Side-chain requirements of a minibinder against a Pseudomonas response regulator

The binder covers a largely hydrophobic surface on its target, a response regulator from Pseudomonas. This surface comprises the exposed face of one helix, a neighbouring loop and the start of another helix, with charged residues among the nonpolar ones.

Target sequence: MTEHKVAILLIEDDIATQILVRDVLECSGYTCTTVGSAEAGMRLLEAFKPALILLDINLPGMDGVTAARQLKSAPQTRSIKLIGMSAHALINEISQIETADFDDFITKPFSYKALLQVVEAQLAKS

Starting 63-residue minibinder: MEEIVKELSRILSDEEFEYLYYKLRRYVKRKLRRGPDGISEEEFHFYMLMLQYYYERLRRANQ

Computed backbone of the complex, before any changes:
């Protein structure tokens, strides 16, 4: 692990999931900022540039598919790696068009090793 | 495993469940810092369930 910590943004409305993901990532040497909505995430991203975004697809208000499209449309955020988080059943039902803006996915519930593996893999492609 | 956590949630007071939850979280975080093999899959699953039940109890208490 380097002394410089890589910053990750989690967009997730469920508090238990926020805490679980933050505990895994921060104990593994990342910083993890959490927000509860896509709208809050968009506002934060005006001044905050994480290396990677974890985005729950199933959000109240603006859903994760819509949020992903907006993030990939904007010059300031289009280069940030975007991992979708969703229940296995939802991933199977979501069309390729709806998922095209995500760089990878992880299914819920996830093991901590699976979460770290996907994050590490996407960060290695940067 | 979930049946065990559900029973704990049923029999423990809010204060007792909170104490257990925070002790467990401290333990889990210590193990996670040791690296990817610091905690077992079973221990992590137990923590995930305790987290879920704790925040559900808080949600109900705030209604």
């Amino acid at each position: 692990m380097t002394e410089h910590k890589v910053a990750i943004l989690l967009i997730e409305d469920d508090i238990a999931t926020q805490i679980l993901v933050r505990d895994v990532l921060e104990c593994s040497g990342y910083t993890c900022t959490t927000v509860g909505s896509a709208e809050a995430g968009m506002r934060l991203l005006e001044a905050f540039k994480p290396a990677l975004i974890l985005l729950d697809i199933n959000l109240p208000g603006m859903d994760g598919v819509t949020a992903a499209r907006q993030l990939k449309s904007a010059p300031q955020t289009r280069s940030i790696k975007l991992i979708g988080m969703s229940a296995h059943a939802l991933i199977n039902e979501i069309s390729q068009i709806e998922t095209a803006d995500f760089d990878d996915f992880i299914t819920k519930p996830f093991s901590y090793k699976a979460l770290l593996q996907v994050v590490e893999a996407q960060l290695a492609k940067s | 495993m979930e049946e065990i956590v559900k029973e704990l949630s049923r029999i423990l007071s809010d204060e007792e469940f909170e104490y257990l939850y925070y002790k467990l979280r401290r333990y889990v975080k210590r193990k996670l810092r040791r690296g990817p093999d610091g905690i077992s899959e079973e221990e992590f699953h137990f923590y995930m369930l305790m987290l879920q039940y704790y925040y559900e109890r808080l949600r109900r208490a705030n209604q």

The binder's second helix lies against target D23, V24 and C27, the following loop meets target Y112 and K113, and the third helix extends across target L20 towards I15, A16 and I19. Nothing here is experimentally measured; structures and binding effects alike are computational predictions. Mutations always refer to the binder, and each variant is built from and compared with the baseline, the best design up to that point.

1. Under L32W+F44T, the interface is predicted to become much weaker. Binder L32 and F44 both rest against target V24 and Y112, with L32 also reaching target C27 and F44 reaching target L20 and S111. The variant cannot be placed reliably on the target. Tryptophan may crowd this shared patch while threonine leaves it underfilled, but their effects cannot be separated.

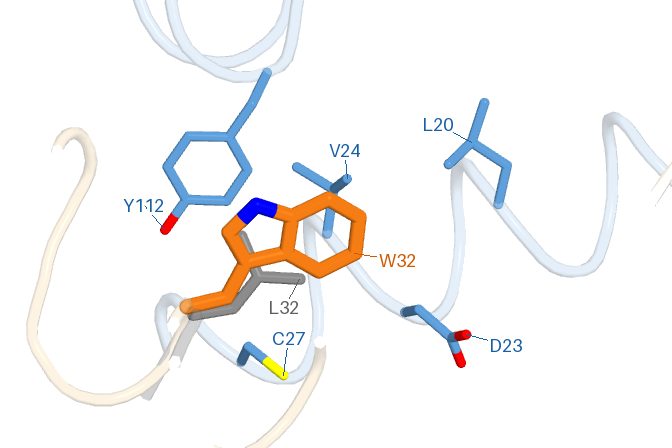
L32W beside target L20, D23, V24, C27 and Y112, with the old side chain gray, the new one orange and target residues blue. These views use one predicted model apiece and draw its polar contacts as dashes; the description keeps to bonds found in a majority of the models.

2. The predicted outcome of R25Y+F44M is a large loss of binding. No dependable bound arrangement emerges. Tyrosine lacks the charge for binder R25's salt bridge to target D23, and methionine replaces a flat ring against target L20, V24 and Y112 with a flexible chain. Either change could be responsible.

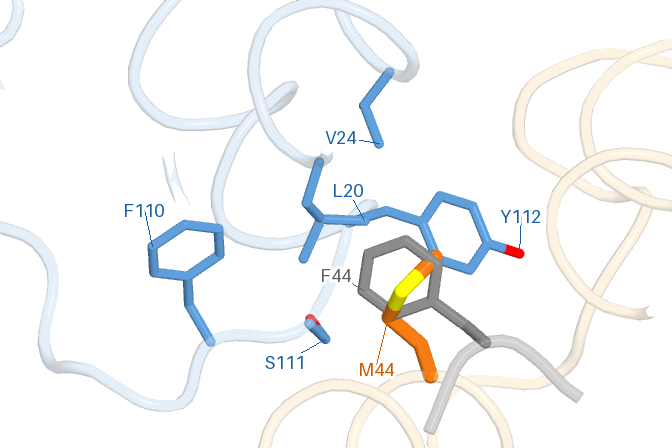
F44M among target L20, V24, F110, S111 and Y112.

3. The computed verdict on P36G+F44H is greatly reduced binding. The binder shifts: G36 loses the backbone hydrogen bond to target Y112, and H44 lies against target C27, away from phenylalanine's former partners. Binder D37 also loses its salt bridge to target K113, and binder M48 leaves target P109. A more flexible loop and a more polar ring may both contribute.

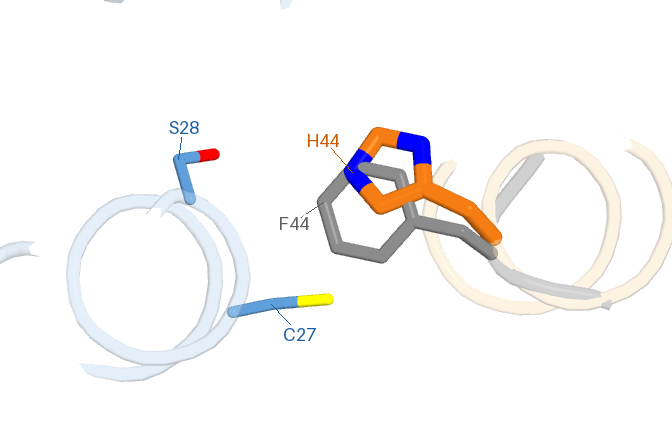
F44H near target C27 and S28, with the old binder laid onto the new pose.

4. In our computational screen, R25Y+Y47V is predicted to weaken binding sharply. In the baseline, target D23 forms a salt bridge with binder R25 and a hydrogen bond with binder Y47, whose ring covers target L20. Neither replacement can reproduce its predecessor's interaction with the aspartate, which may explain why the variant's placement is uncertain.

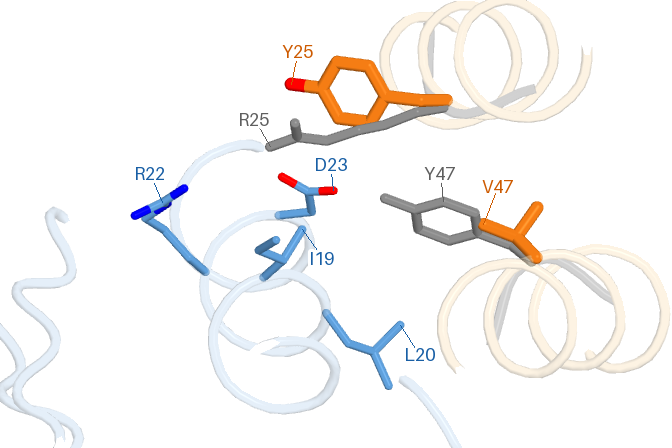
R25Y+Y47V near target I19, L20, R22 and D23, with the variant laid onto the earlier design's pose.

5. L24V, applied to this binder, yields predicted binding about equivalent to the baseline. Neither leucine nor valine at binder position 24 makes sustained contact with the target, so the smaller side chain presumably matters little to the interface. The mutation is not retained.

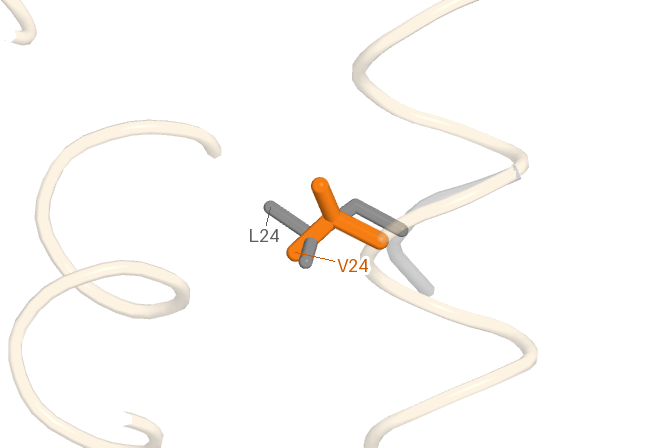
L24V in the binder, with no target residue close enough to be drawn.

6. Under Y47R, the interface is expected to become much weaker. The complex is no longer well defined, and here a single mutation is responsible. Although arginine could in principle pair with target D23, it apparently cannot replace a tyrosine that both hydrogen-bonds to that residue and lays a ring against target L20.

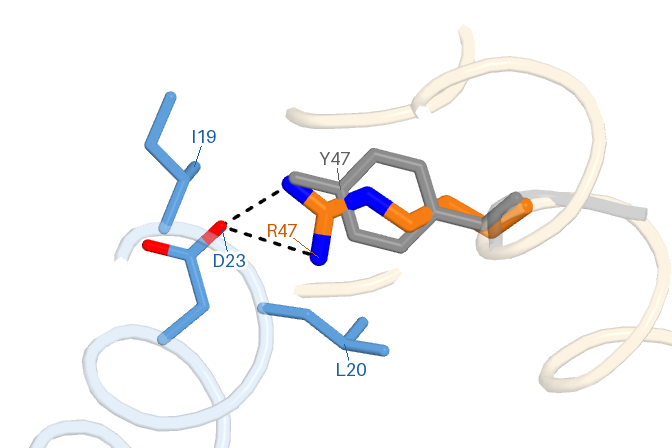
Y47R beside target I19, L20 and D23.

7. The modelled outcome of R33E+I39L is no real change in binding. Binder E33 touches target C27 as arginine does, suggesting that this contact depends more on side-chain reach than on charge. Binder L39 preserves isoleucine's packing and backbone hydrogen bond with target Y112. The starting design remains the baseline.

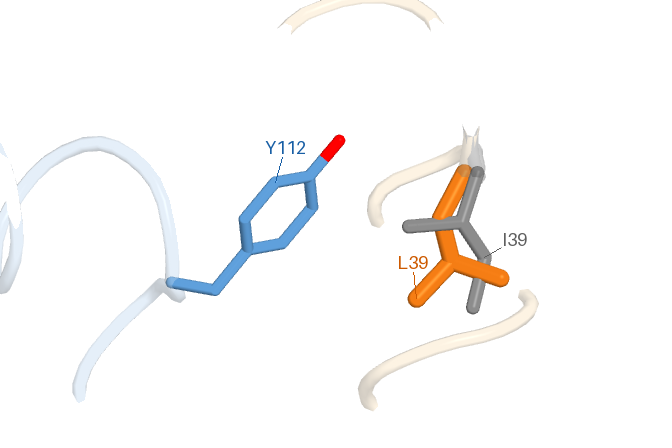
I39L next to target Y112.

8. The verdict on R25K+Y47L is a steep fall in predicted binding. The variant has no trustworthy position on the target. Lysine keeps the charge facing target D23 but has less reach than arginine, while leucine remains hydrophobic but cannot hydrogen-bond to that aspartate. Preserving general chemical character seems insufficient for at least one of these positions.

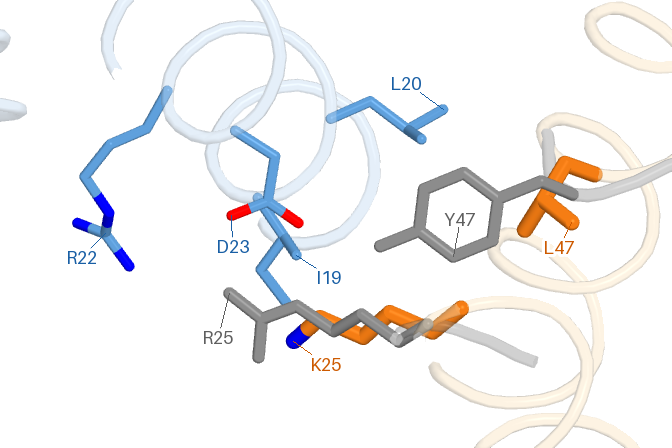
R25K+Y47L with target I19, L20, R22 and D23.

9. Our computational screen predicts that R33D+D37N greatly weakens binding. The short binder D33 only grazes target C27, and binder N37 makes a hydrogen bond to target K113 in place of a salt bridge. Both diminished contacts plausibly contribute, although neither mutation is tested alone.

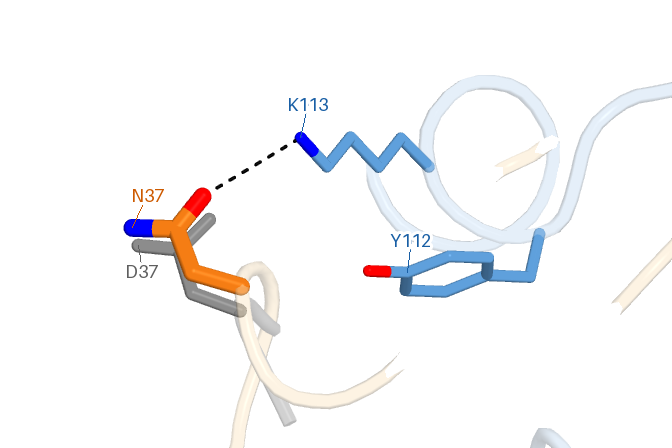
D37N beside target Y112 and K113.

10. L32A+Y55R yields what is predicted to be a far looser binder. Its bound geometry is unresolved. Alanine removes most of the side chain that meets target V24, C27 and Y112, while arginine introduces charge where binder Y55 covers the nonpolar target I15, A16 and I19. Hydrophobic packing may therefore suffer at both ends of the site.

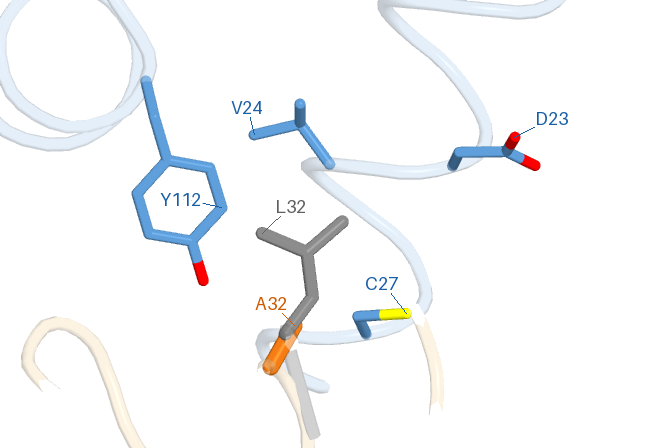
L32A with target D23, V24, C27 and Y112.

11. Under R33F+P36F, the modelled interface becomes weaker. Binder F36 keeps the backbone hydrogen bond to target Y112 and reaches target L116, but binder F33 scarcely meets target C27, and the salt bridge from binder D37 to target K113 disappears. The added hydrophobic contact apparently fails to offset these losses.

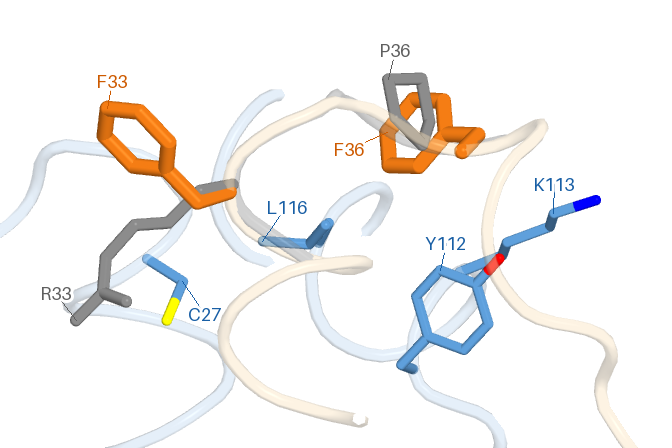
R33F+P36F near target C27, Y112, K113 and L116.

12. The expected outcome of L51F is a large loss of binding. Binder L51 fits against target A16, I19 and L20, whereas the phenylalanine variant finds no convincing placement. A bulky, rigid ring probably cannot be accommodated where the helices meet, despite its hydrophobicity.

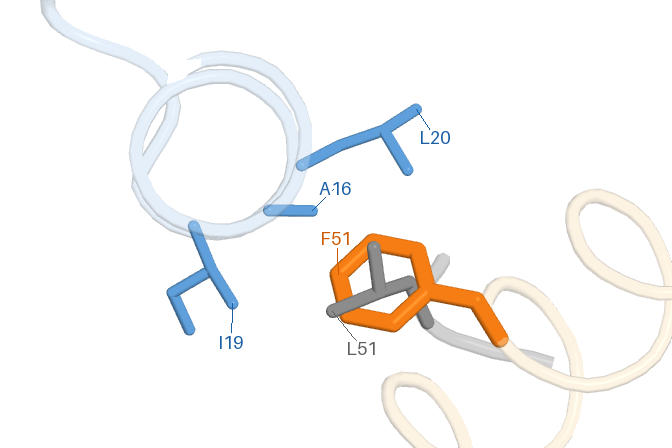
L51F facing target A16, I19 and L20.

13. The computed verdict on M48R is improved binding. Binder R48 retains methionine's contacts with target L20 and P109 and adds a hydrogen bond to the backbone of target F110. Arginine seems suited here because its aliphatic stem can pack while its polar tip donates to a main-chain carbonyl. This variant becomes the baseline.

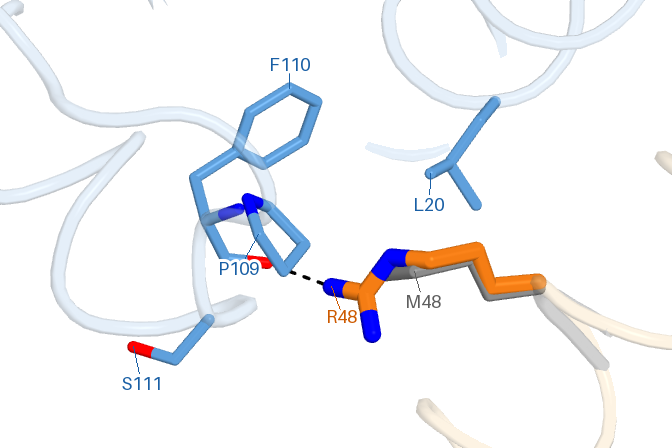
M48R with target L20, P109, F110 and S111.

14. In our computational screen, M1P is predicted to leave binding essentially unchanged. The binder's first residue has no persistent contact with the target in either form, consistent with a neutral result. The baseline keeps M48R alone.

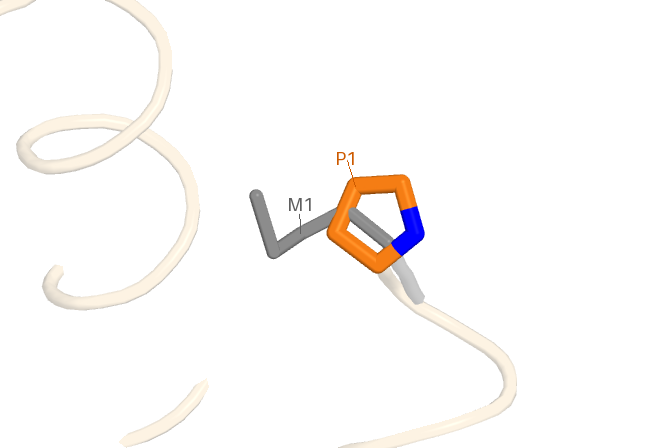
M1P in the binder, with no target residue near enough to be shown.

15. P36S+I39L, applied to the baseline, yields a binder predicted to be tighter. In the M48R background, binder P36 only brushes target Y112 and K113, and binder I39 touches target Y112 without its earlier backbone hydrogen bond. Binder L39 restores that bond, while S36 makes no lasting contact. Since I39L also appears in the neutral variant 7, the benefit may depend on serine altering the loop or on the new background. Both mutations are carried forward.

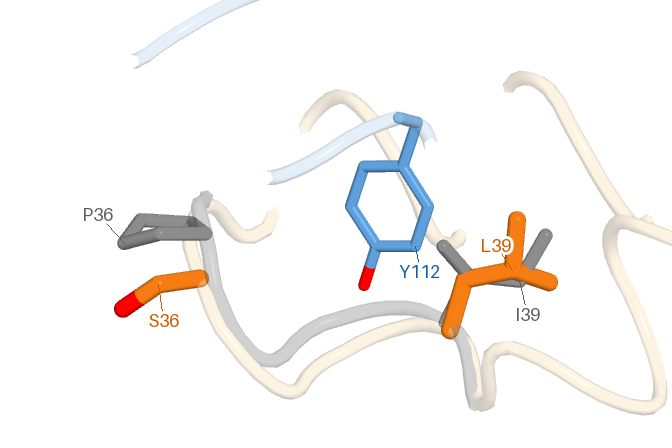
P36S+I39L beside target Y112.

16. Under L39H, the interface is predicted to become weaker. Histidine keeps both the packing and the backbone hydrogen bond with target Y112, so local contacts do not explain the result. Elsewhere, binder F44 loses contact with target F110, possibly reflecting a subtle change in seating. The baseline retains L39.

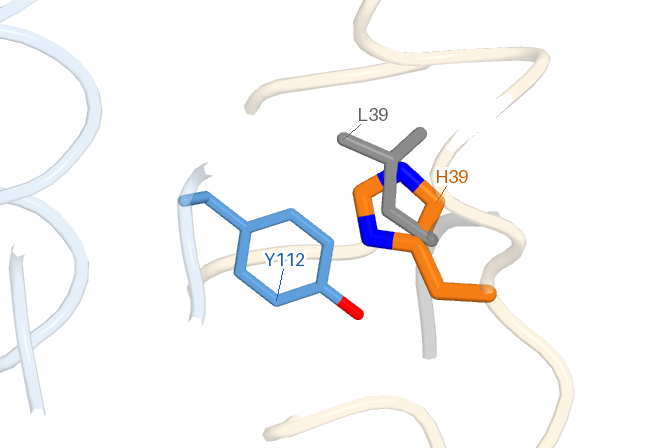
L39H next to target Y112.

17. The predicted outcome of L51T+Y55L is a gain in binding. Binder T51 stays against target A16 and I19 but releases L20, while binder L55 adds target A16 to the baseline tyrosine's contacts with target I15 and I19. Farther away, binder E41 gains a hydrogen bond to target S111 and packing against K113, as binder F44 leaves target S111. Together, the smaller side chains may let the third helix settle more favorably. Both are retained.

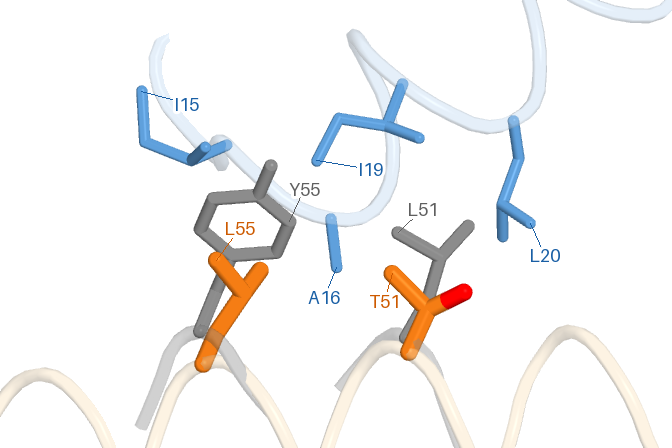
L51T+Y55L facing target I15, A16, I19 and L20.

The best design overall carries P36S+I39L+M48R+L51T+Y55L. It is predicted to bind far better than the starting design, and its interface is modelled with confidence.

Final sequence: MEEIVKELSRILSDEEFEYLYYKLRRYVKRKLRRGSDGLSEEEFHFYRLMTQYYLERLRRANQ

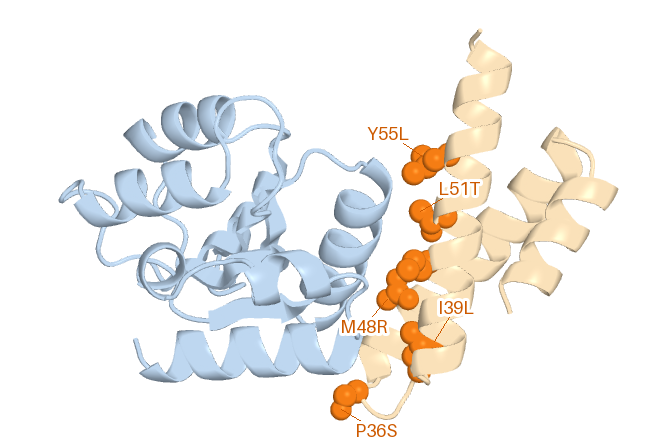
The whole final complex, with the target pale blue, the binder pale orange and side chains that differ from the start as orange spheres.

For this target, the predictions favor a hydrophobic centre in which binder L32 and F44 cover target V24 and Y112, flanked by binder R25 and Y47 engaging target D23. Every variant altering these binder residues fares much worse, although only Y47 is tested alone. At binder position 48, they favor arginine, which combines packing against target L20 and P109 with a hydrogen bond to the target F110 backbone.

Around this centre, the favored binder has long side chains at positions 29 and 33 against target C27, and compact T51 and L55 over the patch formed by target I15, A16 and I19. Its loop carries S36 and L39, both making backbone hydrogen bonds to target Y112 in the final model. Binder E41 hydrogen-bonds to target S111 and the backbone of target Y112 and K113, while binder D37's original salt bridge is absent. The predictions argue against phenylalanine at binder position 51, histidine at 39 and arginine at 47, and against combinations that disturb the hydrophobic centre or deprive target D23 of its partners.